Side-chain substitutions in a minibinder against a RelE/ParE family toxin

The target is a bacterial type II toxin-antitoxin system RelE/ParE family toxin.

Target sequence: MLRWLDAALADLRAIKKYIAEENPDAARRVIASIRSETNILLNQSTIGRVGRIADTRELVMSQYPYIVAYRELNGEVQILAVVHTSRRWPEQLAKTKK

Starting binder sequence: DEEEEAEEIEEEAERVARGAVRYIKKKGMSAEEAEKEKERRARRAYERAVRRGERSETNALILQIRIYYALSVMLAILSQ

Modelled complex:
Amino acid sequence: MLRWLDAALADLRAIKKYIAEENPDAARRVIASIRSETNILLNQSTIGRVGRIADTRELVMSQYPYIVAYRELNGEVQILAVVHTSRRWPEQLAKTKK
Amino acid sequence: DEEEEAEEIEEEAERVARGAVRYIKKKGMSAEEAEKEKERRARRAYERAVRRGERSETNALILQIRIYYALSVMLAILSQ
């Protein structure tokens, strides 16, 4: 029981779009890697470190500079956010409102 | 819709983080003081959003996470 919340799905879409501007194949690989490693939480929800935010945990991606923030609530692993460890979330994509 | 709220949360997190960075630098906080201030600012945003009914508890938690990590990145960049 693993659920990607809407904000975390939006994070994945933004990450994919950001990378795909330079290299679409790399974007697909990064997204696939994040999903694959996160799926481990289905059976081992405690493998992530205790998060800085109360009641959360963090799964640090092995190949890419991302952290997956998650929690377990009511028997469900909920993916809350995917954040870059050294760069603000793709701000230029979020700022193209018109 | 869900994509619009995700963008709103990200924008709010950015705004709160920028204000907190200015405050931390103005006060000349140590690394330990800044760490506590990051946690405090993120927690306050969570509490405000829930208390005012502006966001669900889940979305307020997501906001808290984004503020904390945005602050961490901004402060790390400035320490370079």
């Amino acid at each position: 029981m693993l659920r990607w919340l809407d904000a975390a799905l939006a994070d994945l879409r933004a990450i994919k779009k950001y990378i795909a501007e330079e290299n679409p194949d790399a974007a697909r690989r990064v997204i696939a890697s994040i999903r694959s490693e996160t799926n481990i939480l289905l059976n081992q929800s405690t493998i992530g470190r205790v998060g800085r935010i109360a009641d959360t945990r963090e799964l640090v991606m092995s190949q890419y500079p991302y952290i997956v923030a998650y929690r377990e609530l009511n028997g469900e692993v909920q993916i809350l956010a995917v954040v870059h460890t050294s760069r603000r979330w793709p701000e230029q994509l979020a700022k193209t409102k018109k | 819709d869900e994509e619009e709220e995700a963008e709103e949360i990200e924008e709010e997190a950015e705004r709160v983080a920028r204000g907190a960075v200015r405050y931390i630098k103005k006060k000349g906080m140590s690394a330990e003081e800044a760490e506590k201030e990051k946690e405090r600012r993120a927690r306050r945003a969570y509490e405000r959003a829930v208390r005012r009914g502006e966001r669900s508890e889940t979305n307020a938690l997501i906001l808290q996470i984004r503020i904390y990590y945005a602050l961490s990145v901004m402060l790390a960049i400035l320490s370079q």

Nothing here is measured at the bench: all structures and effects on binding are computed predictions.

Variant 1. The starting binder, which is the first working design, takes E to R at position 14 and R to K at position 18, and predicted binding is about the same. These helix 1 positions lose their salt bridges to target R88 and E91. Each original residue also lies near a like charge, so attraction and repulsion may be disappearing together. Neither substitution is kept.

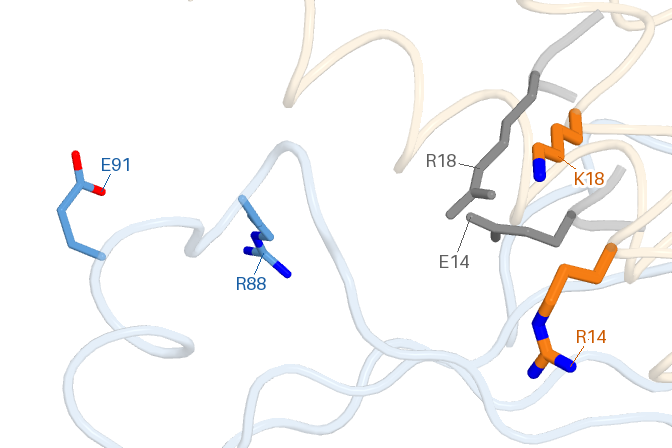
E to R at 14 and R to K at 18, with old side chains in gray, new ones in orange and target R88 and E91 in blue. Dashes in these pictures mark polar contacts in a single prediction; the discussion ignores those that don't recur across predictions.

Variant 2. With E to D at position 3 and Q to K at position 64, predicted affinity is lower, and both are set aside. Binder residue 3, in helix 1, still grazes target R13, and residue 64, in helix 3, still rests against target I53. The contacts do not explain the decline.

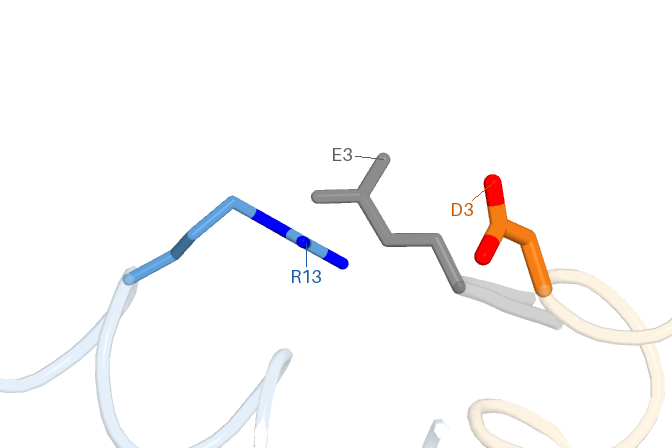
E to D at position 3, beside target R13.

Variant 3. Changing E to Q at position 11 and R to Q at position 66 is predicted to be tolerated, without gain. Binder residue 11 loses a marginal contact with target K95, and residue 66 trades its salt bridge to target D11 for a light touch. Binder E14 and M74 also disengage from target R88. These contacts appear dispensable in this setting, and the working design stands.

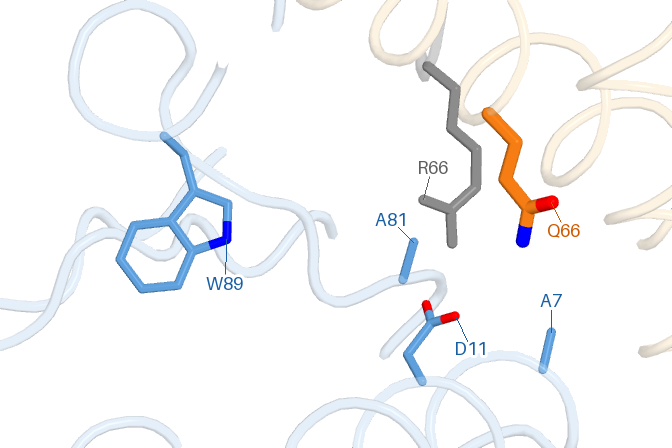
R to Q at position 66, with target A7, D11, A81 and W89.

Variant 4. The substitutions I to Y at position 62 and Y to K at position 69 give a far poorer predicted binder and are dropped. In the working design, I62 lies against target A7 and L80, while Y69 contacts target V83 and hydrogen-bonds to target E58. The variant cannot be placed reliably, so its contacts are unknown. Extra bulk at one nonpolar site and a charge at the other are both plausible causes.

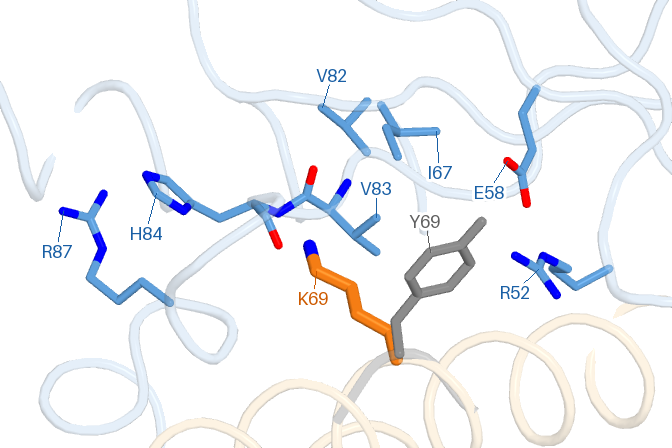
Y to K at position 69, overlaid on the earlier pose near target R52, E58, I67 and V83.

Variant 5. After E to Q at position 39 and S to M at position 72, predicted binding is stronger. Neither original residue has a lasting target contact. Now binder Q39, in helix 2, hydrogen-bonds to the backbone of target R52, and binder M72, in helix 3, brushes the target loop residues R52 and T85. An amide can donate a hydrogen bond where a carboxylate cannot, which may suit this loop, though the two substitutions cannot be credited separately. Elsewhere, binder R66 gains a backbone hydrogen bond to target A7, while binder E35 loses its salt bridge to target R52. Both substitutions enter the working design.

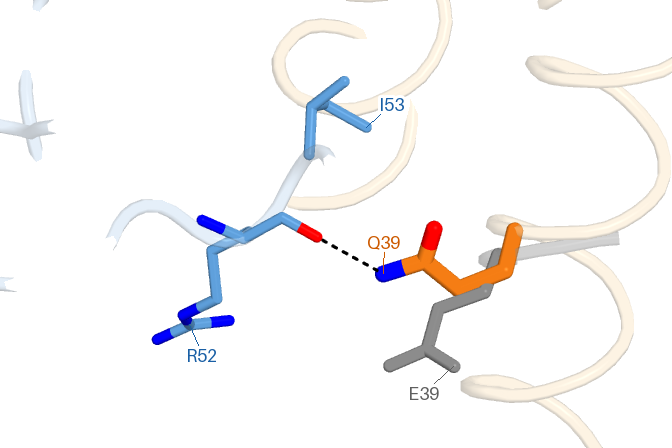
E to Q at position 39, with target R52 and I53.

Variant 6. Substituting E to K at position 14 and R to I at position 18 leaves predicted affinity essentially level. The old side chains sit near like charges, target E91 and R88 respectively, and the new ones make no persistent contact. As in variant 1, this part of helix 1 seems to contribute little. The pair is not retained.

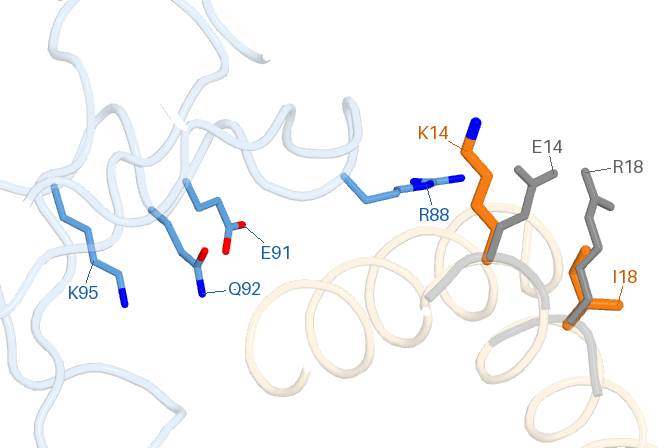
E to K at 14 and R to I at 18, with target R88, E91, Q92 and K95.

Variant 7. The combination of Y to F at position 69 and V to N at position 73 is predicted to be advantageous. Binder F69 keeps the ring's contacts with target R52 and V83 but lacks the hydroxyl that bonded to target E58. One helical turn along, residue 73 exchanges packing against target R87 and R88 for a hydrogen bond to the backbone of target H84. The ring probably matters more than its hydroxyl, and a short amide may suit the accessible backbone, but either change could supply the gain. Both are carried forward.

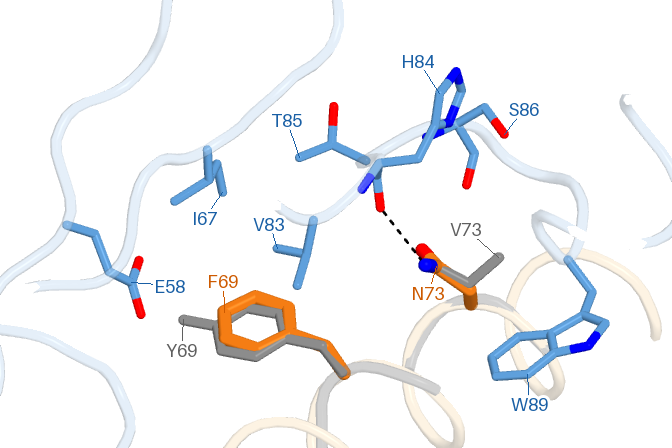
Y to F at 69 and V to N at 73, with target E58, I67, V83, H84 and S86.

Variant 8. I to V at position 65, with A to R at position 70, is predicted to be roughly neutral. Binder I65 reaches target I53, A69 and L80, whereas the shorter valine holds only I53. Position 70 stays out of steady contact. A slightly smaller nonpolar side chain thus seems acceptable at 65, but the working design is unchanged.

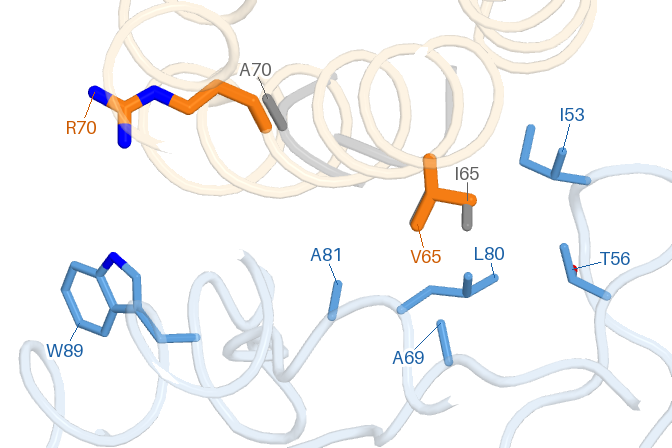
I to V at 65 and A to R at 70, with target I53, A69, L80 and W89.

Variant 9. A binder with I to V at position 62 and F to Q at position 69 is inferior by the score and is not kept. Binder V62 retains target L80 but loses target A7. Binder Q69 hydrogen-bonds to target R52 and lies against target V83 and W89, yet the binder moves and its N73 loses the bond to target H84. The new polar contact may be too little to repay the lost nonpolar surface.

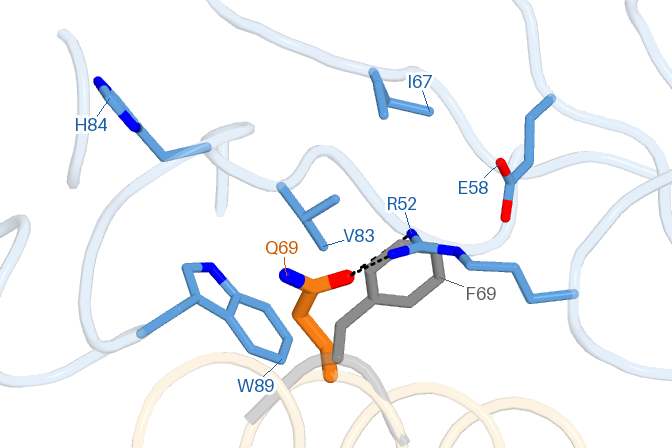
F to Q at position 69, with target R52, V83, H84 and W89.

Variant 10. When F to Q at position 69 is paired with N to V at position 73, predicted binding is weaker. Binder Q69 touches target V83 and bonds to target R52 and the H84 backbone. Binder V73 gives up the H84 bond and settles against target S86, R87 and R88. Both variants carrying Q69 sit differently on the target, suggesting that the ring helps seat helix 3, although neither tests this alone. The working design keeps F69 and N73.

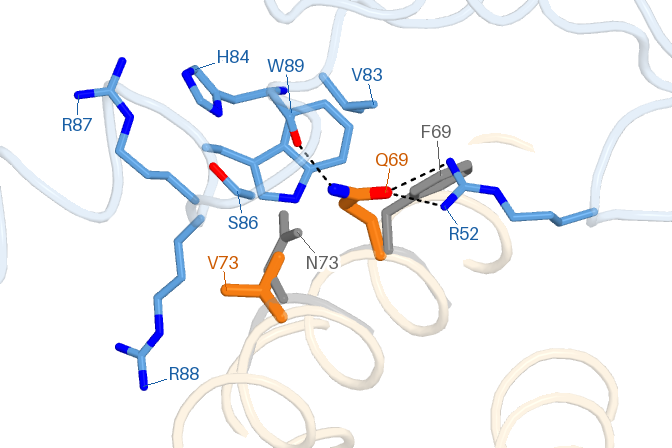
F to Q at 69 and N to V at 73, with target R52, V83, H84, S86, R87 and R88.

Variant 11. R to Y at position 18, together with I to S at position 65, is predicted to be severely damaging. Residue 18 has no stable contact in either form, which points to residue 65. Where isoleucine fits against target I53, A69 and L80, serine only skims target I53, T56 and L80, and the binder shifts. A small polar group probably covers this hydrophobic patch poorly, even though valine suffices. Both substitutions are discarded.

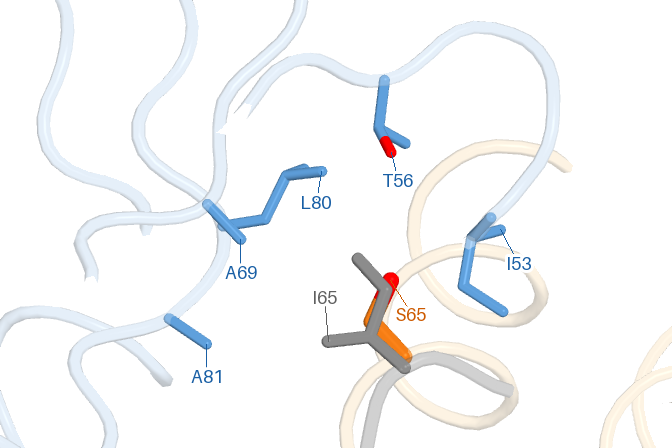
I to S at position 65, among target I53, T56, A69, L80 and A81.

Variant 12. With A to P at position 31 and R to K at position 66, predicted affinity is higher. Binder K66 preserves the salt bridge to target D11 but not the bond to the target A7 backbone, and binder F69 gains contact with target I67. Residue 31, in helix 2, has no steady contact before or after. Lysine may let helix 3 settle differently, or proline may act through the binder's own fold. Both join the working design.

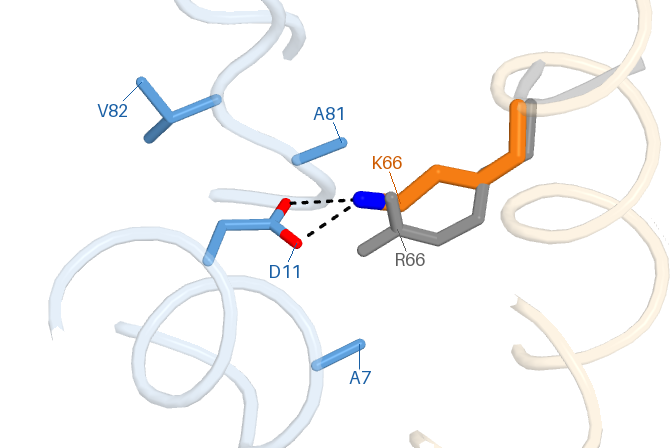
R to K at position 66, with target A7, D11, A81 and V82.

Variant 13. Introducing I to F at position 62 and Y to F at position 68 yields a poorer predicted binder. Binder F62 keeps target A7 but leaves L80 for target D11 and A81. Binder F68 still lies against target R52 and I53, without the hydrogen bond to R52, and binder T58 loses its bond to target R71. Either an ill-fitting ring at 62 or the missing hydroxyl at 68 could be responsible. Neither is adopted.

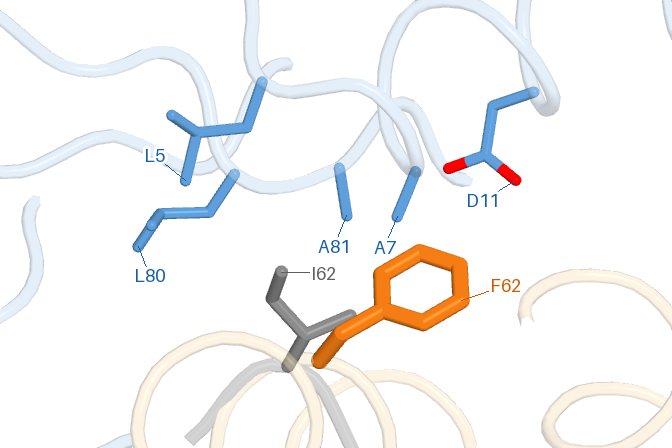
I to F at position 62, with target L5, A7, D11, L80 and A81.

Variant 14. E to K at position 5 and S to A at position 79 make no appreciable difference to predicted binding. These residues lie near opposite ends of the binder chain and form no lasting target contact in either version, which fits the result. The working design stays as it is.

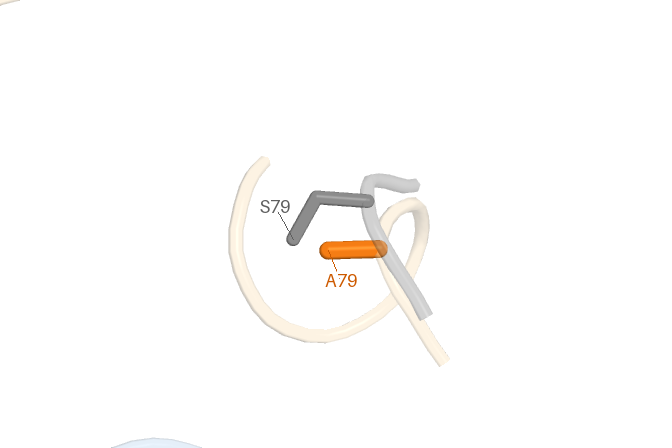
S to A at position 79, with no target residue near enough to draw.

Variant 15. The substitutions A to I at position 6 and Q to A at position 64 are predicted to be tolerated but bring no advantage, and are not kept. Binder I6 adds target D6 to the existing contact with target A7, and binder A64 still meets target I53. The glutamine amide at 64 appears unnecessary.

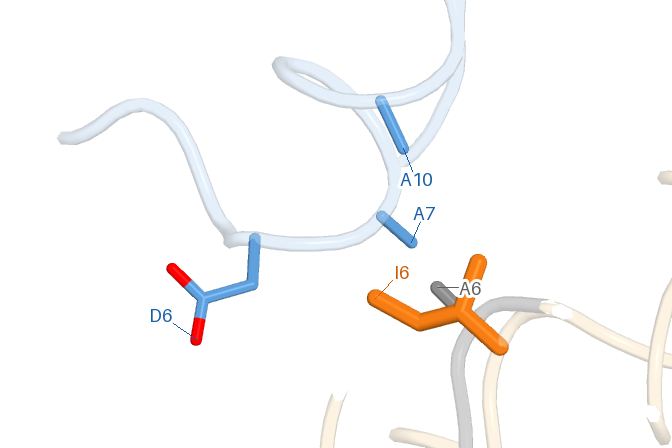
A to I at position 6, with target D6, A7 and A10.

Variant 16. Following K to F at position 66 and N to L at position 73, predicted binding is far weaker. The nonpolar replacements cannot form the salt bridge to target D11 or the side-chain hydrogen bonds to the backbone of target H84 and S86. No dependable arrangement of the complex emerges, so a mismatch with these polar sites is only an inference. The working design retains K66 and N73.

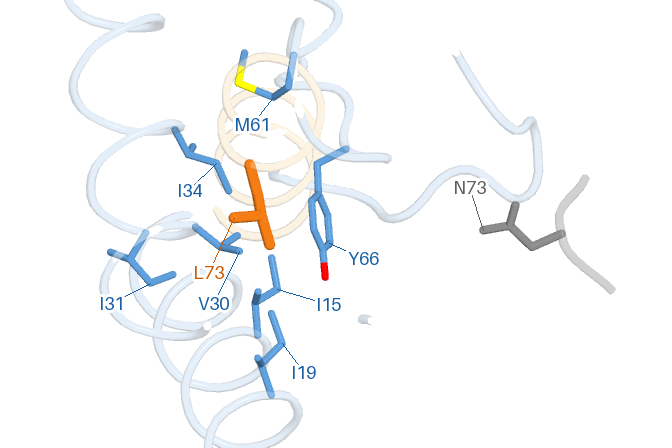
N to L at position 73, overlaid on the earlier pose, with target residues including I15, I19, M61 and Y66.

Variant 17. A design carrying E to A at position 3 and I to M at position 62 is greatly inferior by the score and is dropped. The faint contact of residue 3 moves from target R13 to target D6. Binder M62 keeps target A7 and L80 and adds L5, while binder F69 loses target I67. These modest changes do not account for so large a decline, although flexible methionine may fit less well than branched isoleucine.

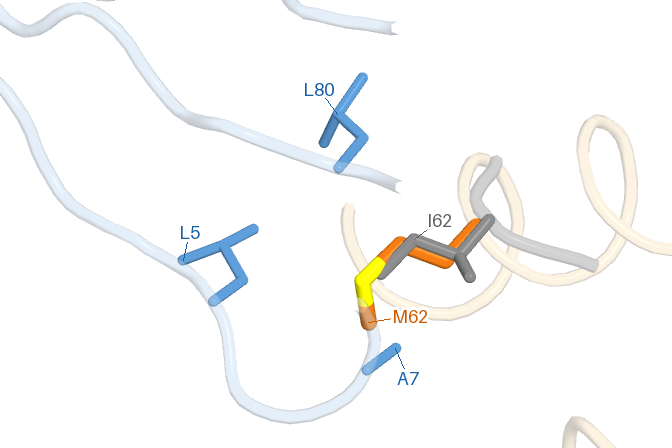
I to M at position 62, with target L5, A7 and L80.

Variant 18. With I to F at position 65 and Y to Q at position 68, predicted affinity is much lower. Binder F65 keeps target I53 and A69 but exchanges L80 for A81 and V83, and binder Q68 holds target I53 while losing R52. The binder moves, parting its Q39 and F69 from target R52 and its L61 from target L80. A ring at 65 may wedge the helix aside, and removing one at 68 may leave the target loop unsupported. Neither substitution is kept.

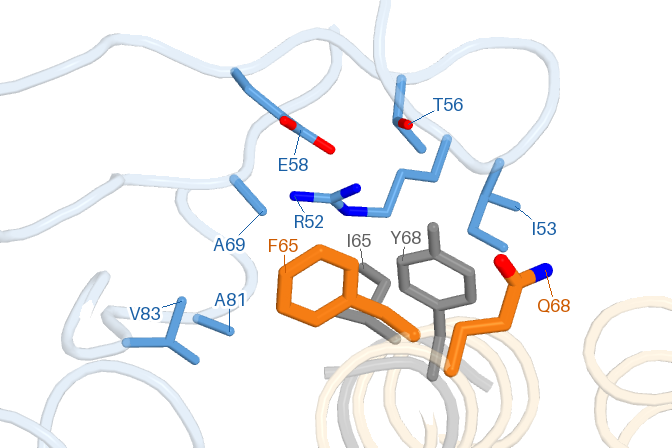
I to F at 65 and Y to Q at 68, with target R52, I53, A69, A81 and V83.

The best design overall is variant 12, a far better predicted binder than the start, with a confidently modelled interface. It differs from the starting binder by P31, Q39, K66, F69, M72 and N73.

Final binder sequence: DEEEEAEEIEEEAERVARGAVRYIKKKGMSPEEAEKEKQRRARRAYERAVRRGERSETNALILQIKIYFALMNMLAILSQ

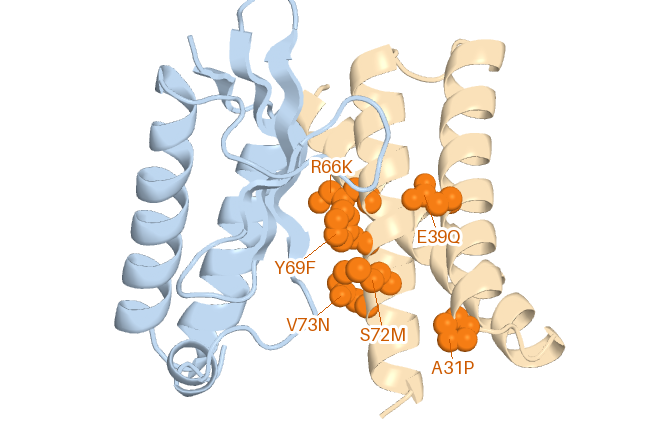
The final complex, with the target in pale blue, the binder in pale orange and side chains that differ from the start as orange spheres.

The predictions favor a binder whose third helix lays closely fitted nonpolar side chains across the target's strands and the loop bearing R52 and I53. Binder L61, I62 and I65 converge on target L80. Position 65 favors a medium-sized aliphatic residue, with valine tolerated and the serine and phenylalanine variants faring badly. Every variant replacing I62 is poorer, although each also carries a second substitution. Aromatic rings are favored at binder positions 68 and 69, with tyrosine against target R52 and I53, and phenylalanine against target R52, I67 and V83.

Around this core, the predictions favor polar partners: binder Q39 for the target R52 backbone, binder T58 for target R71, binder K66 for target D11, and binder N73 for the target H84 and S86 backbone. Their individual contributions remain unresolved, and glutamine is tolerated at 66 in the starting design. The changes tried at binder positions 5, 14, 18 and 79 offer no evident gain. The predictions argue against replacing isoleucine at 62, putting a small polar or bulky residue at 65, trading either aromatic ring for glutamine, and making both 66 and 73 hydrophobic.